The starting design is a 68-residue helical minibinder that lies across a beta sheet of its target, a cation transporter from Caulobacter, possibly just one domain of it. Every structure and binding outcome here is a computer prediction, with nothing measured in the laboratory.

Target sequence: MAEVRKVLEADPRIDSVAEVLSMHLGPQEILLGVTLDFQDHLTAADIEAASDHFADLIQGVDKRITRVFVRSGRAREAYARRAGG

Starting binder sequence: SPLRDYVKAQERGGSLPESEVADMPYDVIKEKVPGANPETAKRFAEIVAASPRQAKEFVEEIDRVFGQ

Modelled complex:
Amino acid sequence: MAEVRKVLEADPRIDSVAEVLSMHLGPQEILLGVTLDFQDHLTAADIEAASDHFADLIQGVDKRITRVFVRSGRAREAYARRAGG
Amino acid sequence: SPLRDYVKAQERGGSLPESEVADMPYDVIKEKVPGANPETAKRFAEIVAASPRQAKEFVEEIDRVFGQ
């Protein structure tokens, strides 16, 4: 999944990729959950459009990825998740 | 971040729009993907639940893959 992170990090709307999680439903079905730190000037509509676009891009990276779920968030705000790296 | 809070405010309903079958995504993962790491399942469920649309799509994809 390093390629997924690179694709996301290359997009100018993203300050950083806080988290990339995979869930394997089977050998041909992978779901991704990503937490992205969007640039502060983006509106909610911008974030929605970007998230839909990222889902398409990521599914093009690996055909086994059938759905991509996106949330905004920063890695530093992971106290409740104990996301130490 | 302020954008994260703004996105959540856009989910004004507070709950999943398809509330009839709006099970918590975590409960669904526990039932359908029992081999999943519990910490990963919880964090994944939080991402899915950030949007009512995504929570619905998650349940639909699980049902599609597992035949329900």

The binder's third and fourth helices make most of the contact. Its Phe44, Ile47 and Phe58 cover a largely nonpolar patch around the target's Leu31, Gly33 and Phe69, with polar contacts along the rim. Each step edits the working design, meaning the best binder so far.

What verdict would you give leucine 3 to phenylalanine together with isoleucine 47 to valine?

Result: Neutral; predicted binding is about flat, and neither edit is kept. Position 3, in the first helix, has no lasting contact with either side chain. In the third helix, valine is one carbon smaller than isoleucine and loses the target's Val34, but still meets Gly33, Phe69, Val70 and Arg71. A small nonpolar trim appears tolerable.

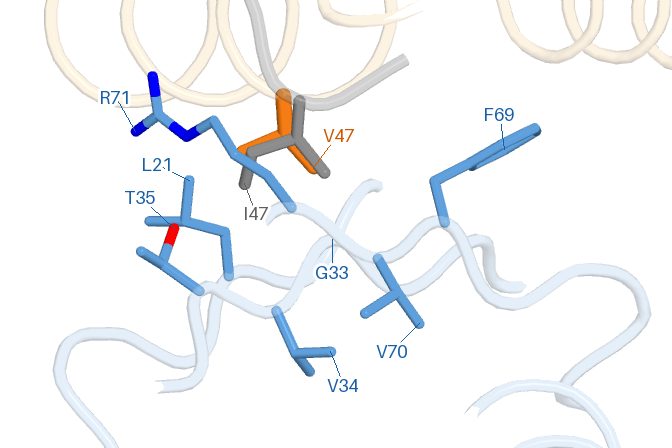
Isoleucine 47 to valine near the target's Gly33, Val34 and Phe69, with the old side chain gray, the new one orange and target residues blue. In every panel, a dashed line is a polar contact in that particular model; the discussion ignores those that don't recur across predictions.

Would ordering arginine 43 to glutamate with glutamine 54 to asparagine give us a better binder?

Result: Yes, a better binder is predicted, and both edits enter the working design. In the fourth helix, Asn54 preserves glutamine's contact with the target's Phe69 and its hydrogen bond to the Val70 backbone. In the third, position 43 trades a salt bridge with the target's Glu19 for two neighbouring negative charges, ordinarily a poor bargain. The binder's Glu46 gains the target's Tyr79, while nonpolar contacts with its Val34 and Phe69 are lost. These contacts do not readily explain the gain.

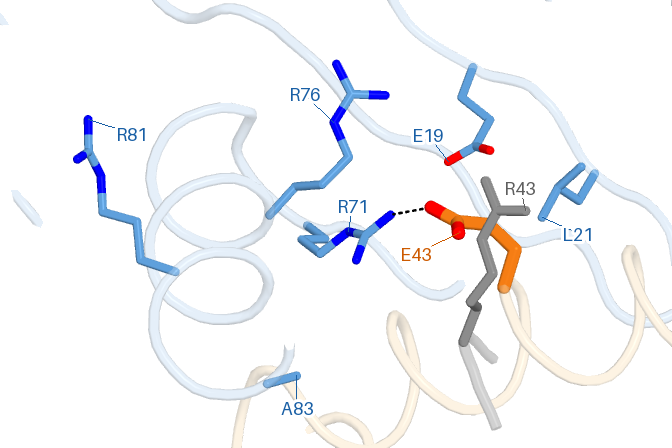
Arginine 43 to glutamate, with target residues including Glu19, Leu21 and Arg71.

What is the effect of arginine 53 to histidine plus isoleucine 62 to tyrosine?

Result: Negative for predicted binding, so both fourth-helix edits are dropped. Arg53 forms salt bridges with the target's Glu48 and Asp52, whereas the shorter, mostly uncharged histidine only grazes Asp52. Ile62 rests on the target's Leu25, but tyrosine finds no stable partner. Either loss could account for the decline.

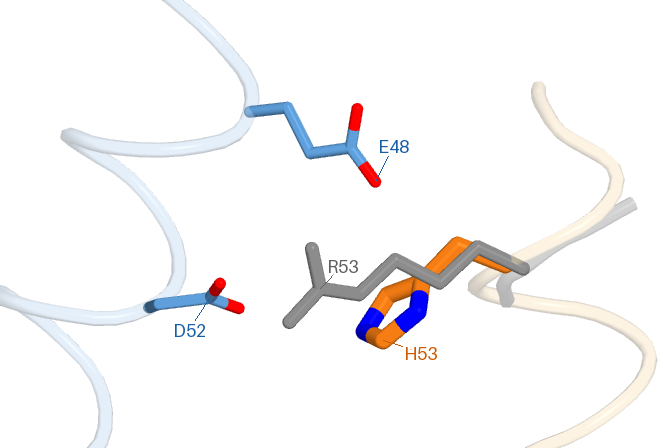
Arginine 53 to histidine beside the target's Glu48 and Asp52.

With alanine 22 to methionine and phenylalanine 44 to lysine, is binding tightened or loosened?

Result: Greatly loosened, by the look of the prediction, and the working design stands. Ala22, in the second helix, just brushes the target's Tyr79, while Phe44, in the third, sits among its Leu21, Met23, Leu31, Leu32, Gly33 and Phe69. The variant cannot be placed reliably on the target, so its contacts are unknown. Burying lysine's charge in that oily patch is the likely problem, though the methionine may contribute.

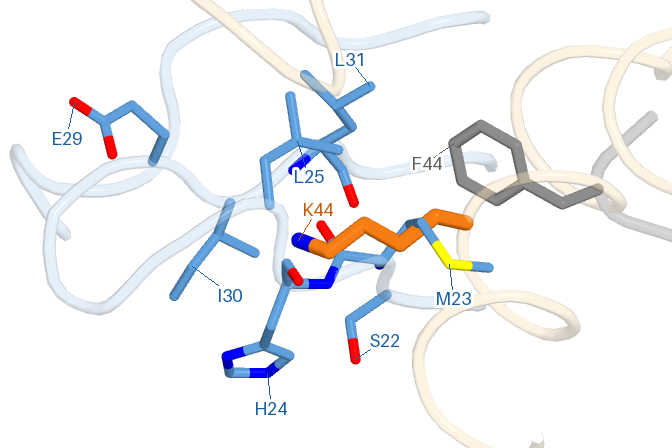
Phenylalanine 44 to lysine, with the variant laid onto the earlier design's pose near the target's Met23, Leu25 and Leu31.

After asparagine 54 to leucine and glutamate 61 to phenylalanine, does binding go down?

Result: Yes, computed binding falls sharply, and we keep neither. Leu54 touches the target's Arg71 in place of Phe69 and gives up the hydrogen bond to Val70. Phe61 stays against the target's Leu31 and Arg67 and adds Leu25, but cannot make glutamate's hydrogen bond to Thr66 or salt bridge to Arg67. Nonpolar contact seems a poor substitute for these polar links from the fourth helix, although this step cannot divide the blame.

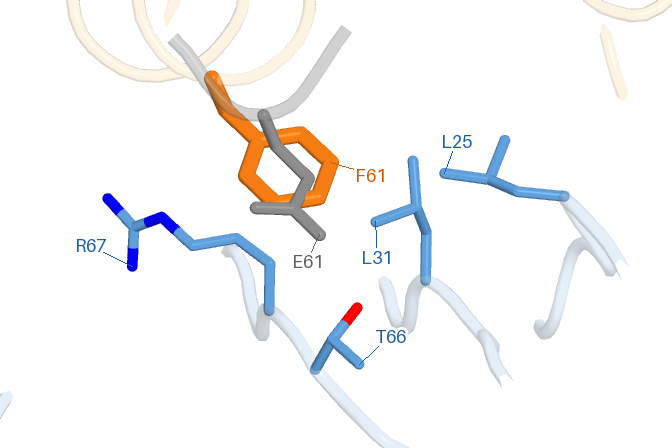
Glutamate 61 to phenylalanine among the target's Leu25, Leu31, Thr66 and Arg67.

Before serine 19 to valine and proline 25 to valine go on the order sheet, do they hurt binding?

Result: No, they are predicted to help, and both second-helix edits are carried forward. Ser19 has no regular partner, whereas Val19 leans on the target's Tyr79, whose ring suits a nonpolar neighbour. Position 25 has no lasting target contact before or after. The binder's Ile47 and Val48 also regain the target's Val34 and Phe69, respectively. The new Tyr79 contact is a plausible cause, but replacing proline could also help the helix.

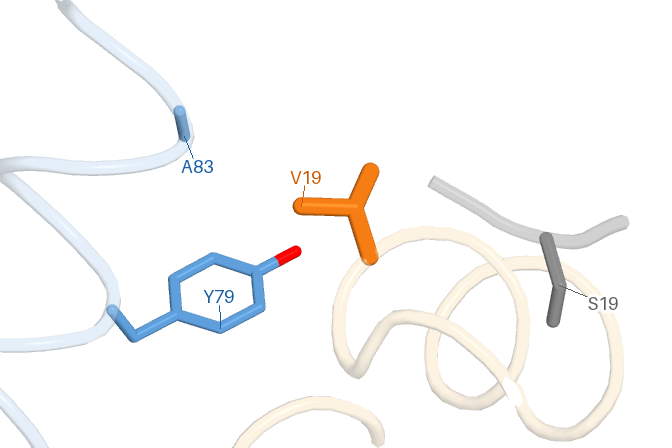
Serine 19 to valine near the target's Tyr79 and Ala83, with the old binder laid onto the new pose.

What is your verdict on isoleucine 47 to tryptophan with glutamate 57 to tyrosine?

Result: Very unfavourable; modelled binding drops steeply, and the pair is discarded. Trp47 retains isoleucine's partners, adds the target's Leu21 and Val70, and forms hydrogen bonds with its Glu19, Thr35 and Arg71. In the fourth helix, Tyr57 presses on the target's Arg67 and Phe69, which glutamate only skims. Added contacts evidently guarantee nothing. Perhaps the bulky rings unseat their neighbours, since the binder's Ala36 and Phe44 lose the target's Met23 and Leu21, respectively.

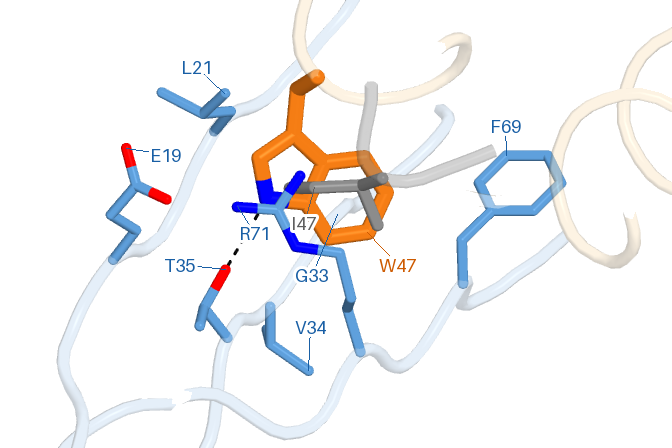
Isoleucine 47 to tryptophan, with the target's Glu19, Leu21, Thr35, Phe69 and Arg71.

Would phenylalanine 44 to tyrosine plus glutamate 60 to methionine give us a better binder than we have now?

Result: No, a worse one is expected, so the working design is unchanged. Tyr44 meets the same target residues as phenylalanine, but brings a hydroxyl to a nonpolar patch. In the fourth helix, Met60 loses glutamate's salt bridge to the target's Arg67 and finds no replacement. Either change could carry a cost.

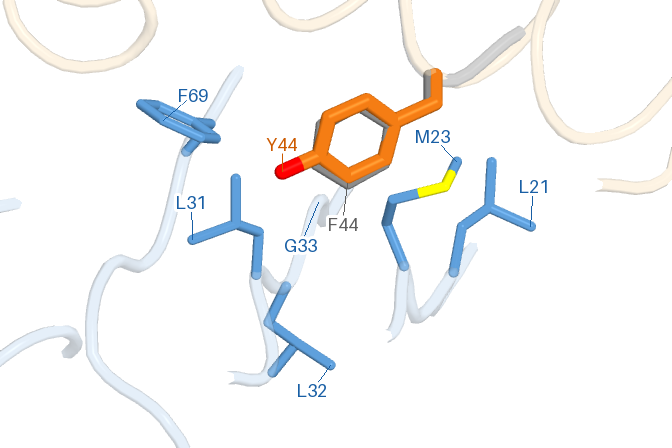
Phenylalanine 44 to tyrosine amid the target's Leu21, Met23, Leu31 and Phe69.

What verdict describes the effect of glutamate 43 to arginine with phenylalanine 44 to tyrosine?

Result: Negative, and strongly so in the prediction; neither edit stays. Arg43 restores the salt bridge to the target's Glu19 and reaches its Leu21, while Tyr44 again keeps the ring's partners. The contacts do not explain the fall. Tyrosine appears in both this step and the previous one, which casts suspicion on its hydroxyl, and the larger drop here hints that arginine suits position 43 less well than glutamate.

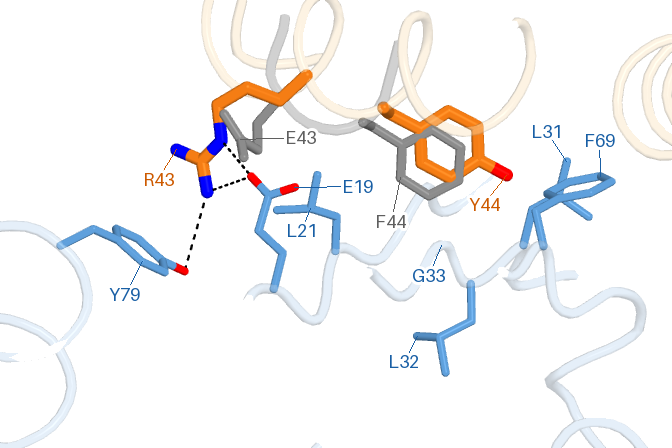
Phenylalanine 44 to tyrosine and glutamate 43 to arginine, with the target's Glu19, Leu21, Leu31 and Phe69.

Does glutamine 10 to asparagine tighten binding or loosen it?

Result: It tightens it, going by the prediction, and Asn10 joins the working design. The edit shortens an amide side chain in the first helix, and neither version holds a contact with the target. The gain belongs to this edit alone, but the interface offers no explanation for it.

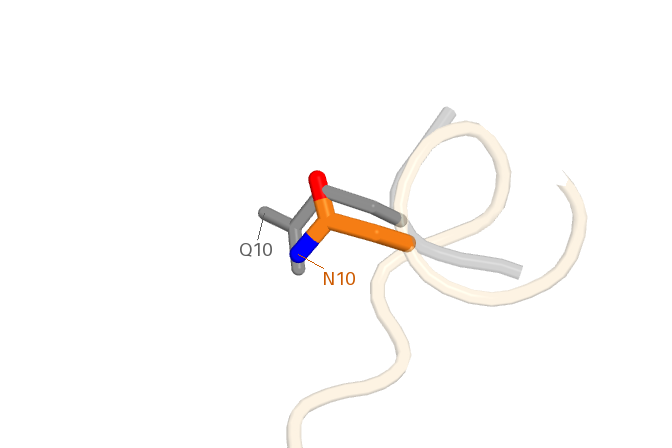
Glutamine 10 to asparagine, with no target residue close enough to be drawn.

Is binding going down after glutamate 46 to valine and phenylalanine 66 to asparagine?

Result: Yes, predicted binding goes down, and both are set aside. Glu46, in the third helix, forms a salt bridge with the target's Arg71 and lies against Tyr79; valine merely touches Arg71. The binder's Glu18, Val19 and Ala22 lose Tyr79 too. At the end of the fourth helix, Asn66 gives up phenylalanine's hold on the target's Leu25. Both edges of the interface may therefore be weakened.

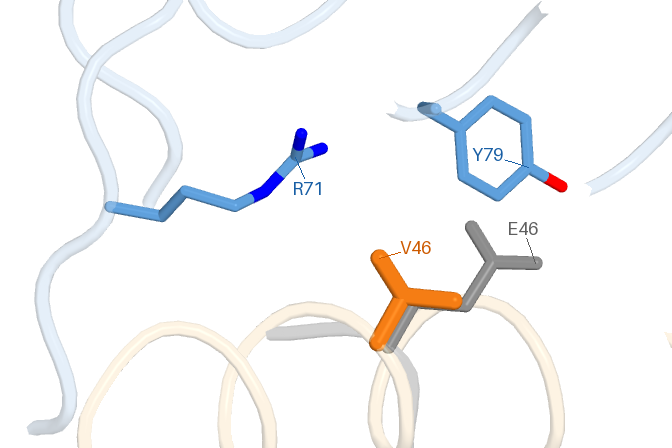
Glutamate 46 to valine beside the target's Arg71 and Tyr79.

Before we order glutamate 61 to phenylalanine on its own, does it hurt binding?

Result: Yes, computed binding suffers badly, so Glu61 remains. Once more the ring gains the target's Leu25 at the price of the Thr66 hydrogen bond and Arg67 salt bridge. The binder's Arg64 now sits near the target's Arg67, positive against positive, and some contacts with the target's Tyr79 and Met23 fade. This edit is enough by itself for a large loss, probably because this spot needs glutamate's charge and hydrogen bonding.

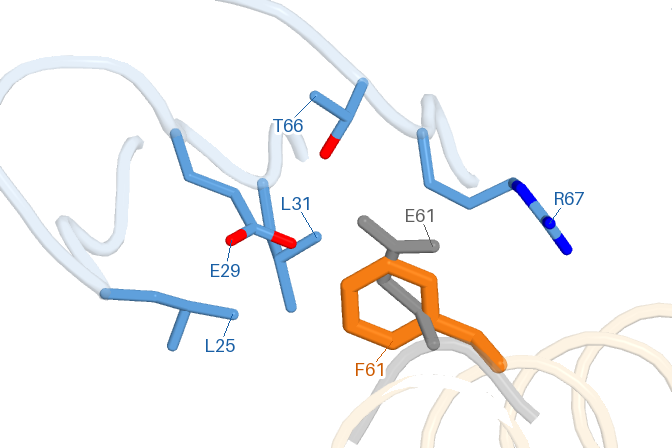
Glutamate 61 to phenylalanine, with the target's Leu25, Glu29, Leu31, Thr66 and Arg67.

How would you judge methionine 24 to leucine with asparagine 54 to glutamine?

Result: Neutral; modelled binding stays about level, and the working design is retained. Position 24, in the second helix, has no persistent target partner either way. Gln54, like asparagine, touches the target's Phe69 and hydrogen bonds to the Val70 backbone. Either amide seems to serve, which suggests that the gain in the second step owes more to Glu43.

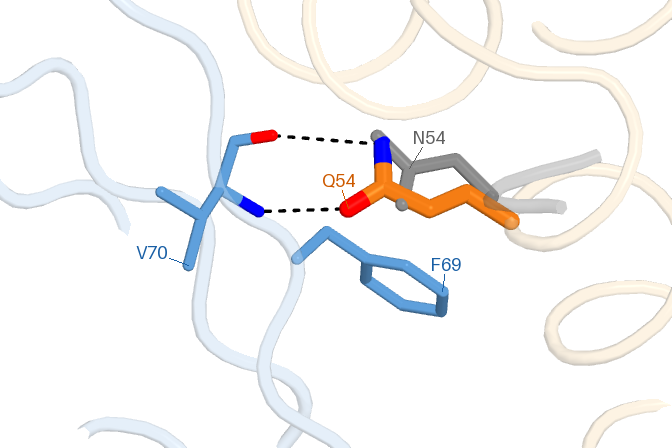
Asparagine 54 to glutamine next to the target's Phe69 and Val70.

Would ordering glutamate 61 to leucine with phenylalanine 66 to isoleucine improve our binder?

Result: No, it is predicted to be far worse, and we take neither. Leu61, like phenylalanine before it, meets the target's Leu25, Leu31 and Arg67 without glutamate's polar bonds, and the binder's Arg64 again approaches that positive Arg67. Ile66 loses the target's Leu25, as does the binder's Ile62. This fits a need for glutamate at position 61, though the thinner cover on Leu25 may add to the damage.

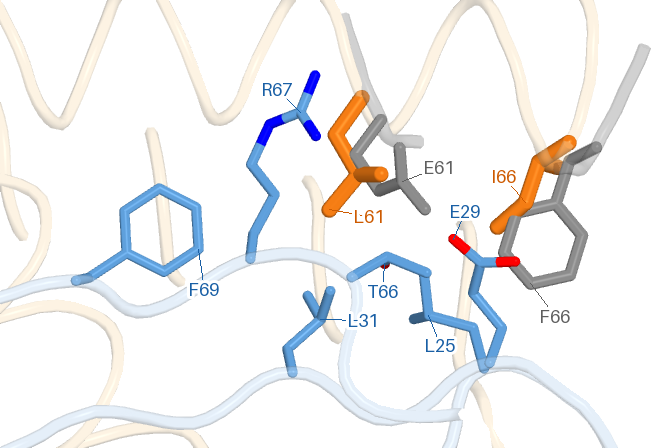
Glutamate 61 to leucine and phenylalanine 66 to isoleucine, with the target's Leu25, Leu31, Thr66 and Arg67.

What do isoleucine 47 to asparagine and phenylalanine 66 to valine do to binding?

Result: Negative is the predicted effect, so neither is adopted. Asn47 stays on the target's Gly33, Phe69 and Arg71, and swaps nonpolar contact with Val34 for a hydrogen bond to its backbone. That bond may not repay the cost of taking an amide out of water. Val66, meanwhile, falls short of the target's Leu25, which is another possible cause.

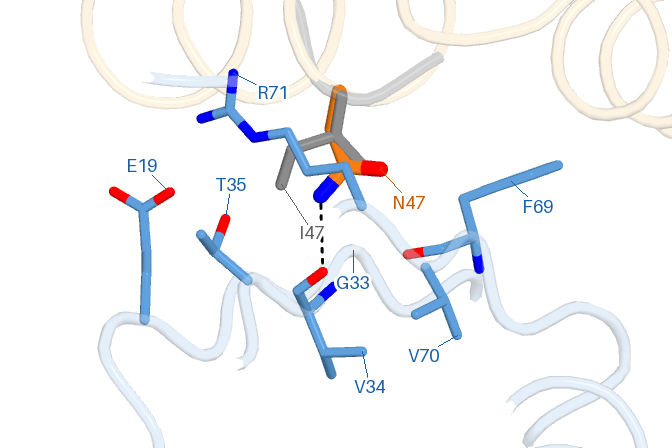
Isoleucine 47 to asparagine near the target's Gly33, Val34, Phe69 and Arg71.

With glutamate 46 to methionine and arginine 64 to serine, is binding tighter or looser?

Result: Looser, as modelled, and the working design holds. Met46 only brushes the target's Arg71, losing the salt bridge and the Tyr79 contact, and the binder's Glu18 and Val19 also leave Tyr79. In the fourth helix, Ser64 loses just the faint contact that arginine has with the target's Glu29 and Thr66. The resemblance to the Val46 variant points towards Glu46, although neither step isolates it.

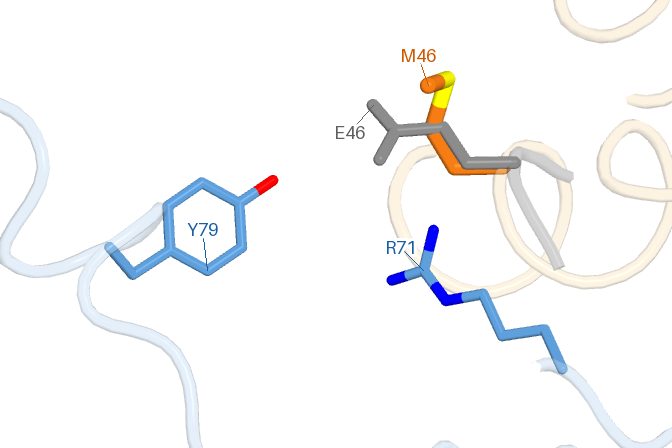
Glutamate 46 to methionine beside the target's Arg71 and Tyr79.

The best design overall carries glutamine 10 to asparagine, serine 19 to valine, proline 25 to valine, arginine 43 to glutamate and glutamine 54 to asparagine. It is predicted to bind far better than the start, with a confidently modelled interface.

Final binder sequence: SPLRDYVKANERGGSLPEVEVADMVYDVIKEKVPGANPETAKEFAEIVAASPRNAKEFVEEIDRVFGQ

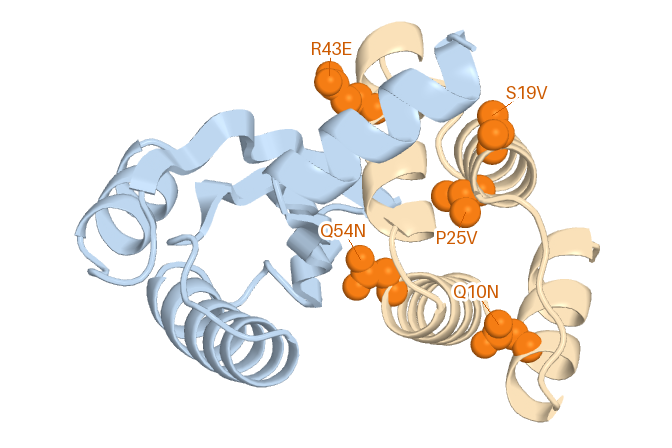
The whole final complex, with the target pale blue, the binder pale orange and the side chains that differ from the start as orange spheres.

So what does this target want from a binder? The predictions favour a nonpolar centre of the appropriate size: phenylalanine at 44 and isoleucine or valine at 47, over the target's Gly33 and Phe69. Variants with charged or polar groups there, or tryptophan at 47, all fare worse, though each carries a second edit. The binder's Ile62 and Phe66 appear worth keeping to cover the target's Leu25.

Around that centre, the predictions favour polar partners. The firmest case is glutamate at 61, facing the target's Thr66 and Arg67, where nonpolar replacements are best avoided. Paired edits also support glutamate at 60 for the target's Arg67, glutamate at 46 for its Arg71, arginine at 53 for its Asp52, an amide at 54 for its Val70 backbone, and valine at 19 for its Tyr79. Finally, they favour asparagine at 10 and apparently glutamate at 43, two preferences that the contacts alone would never suggest.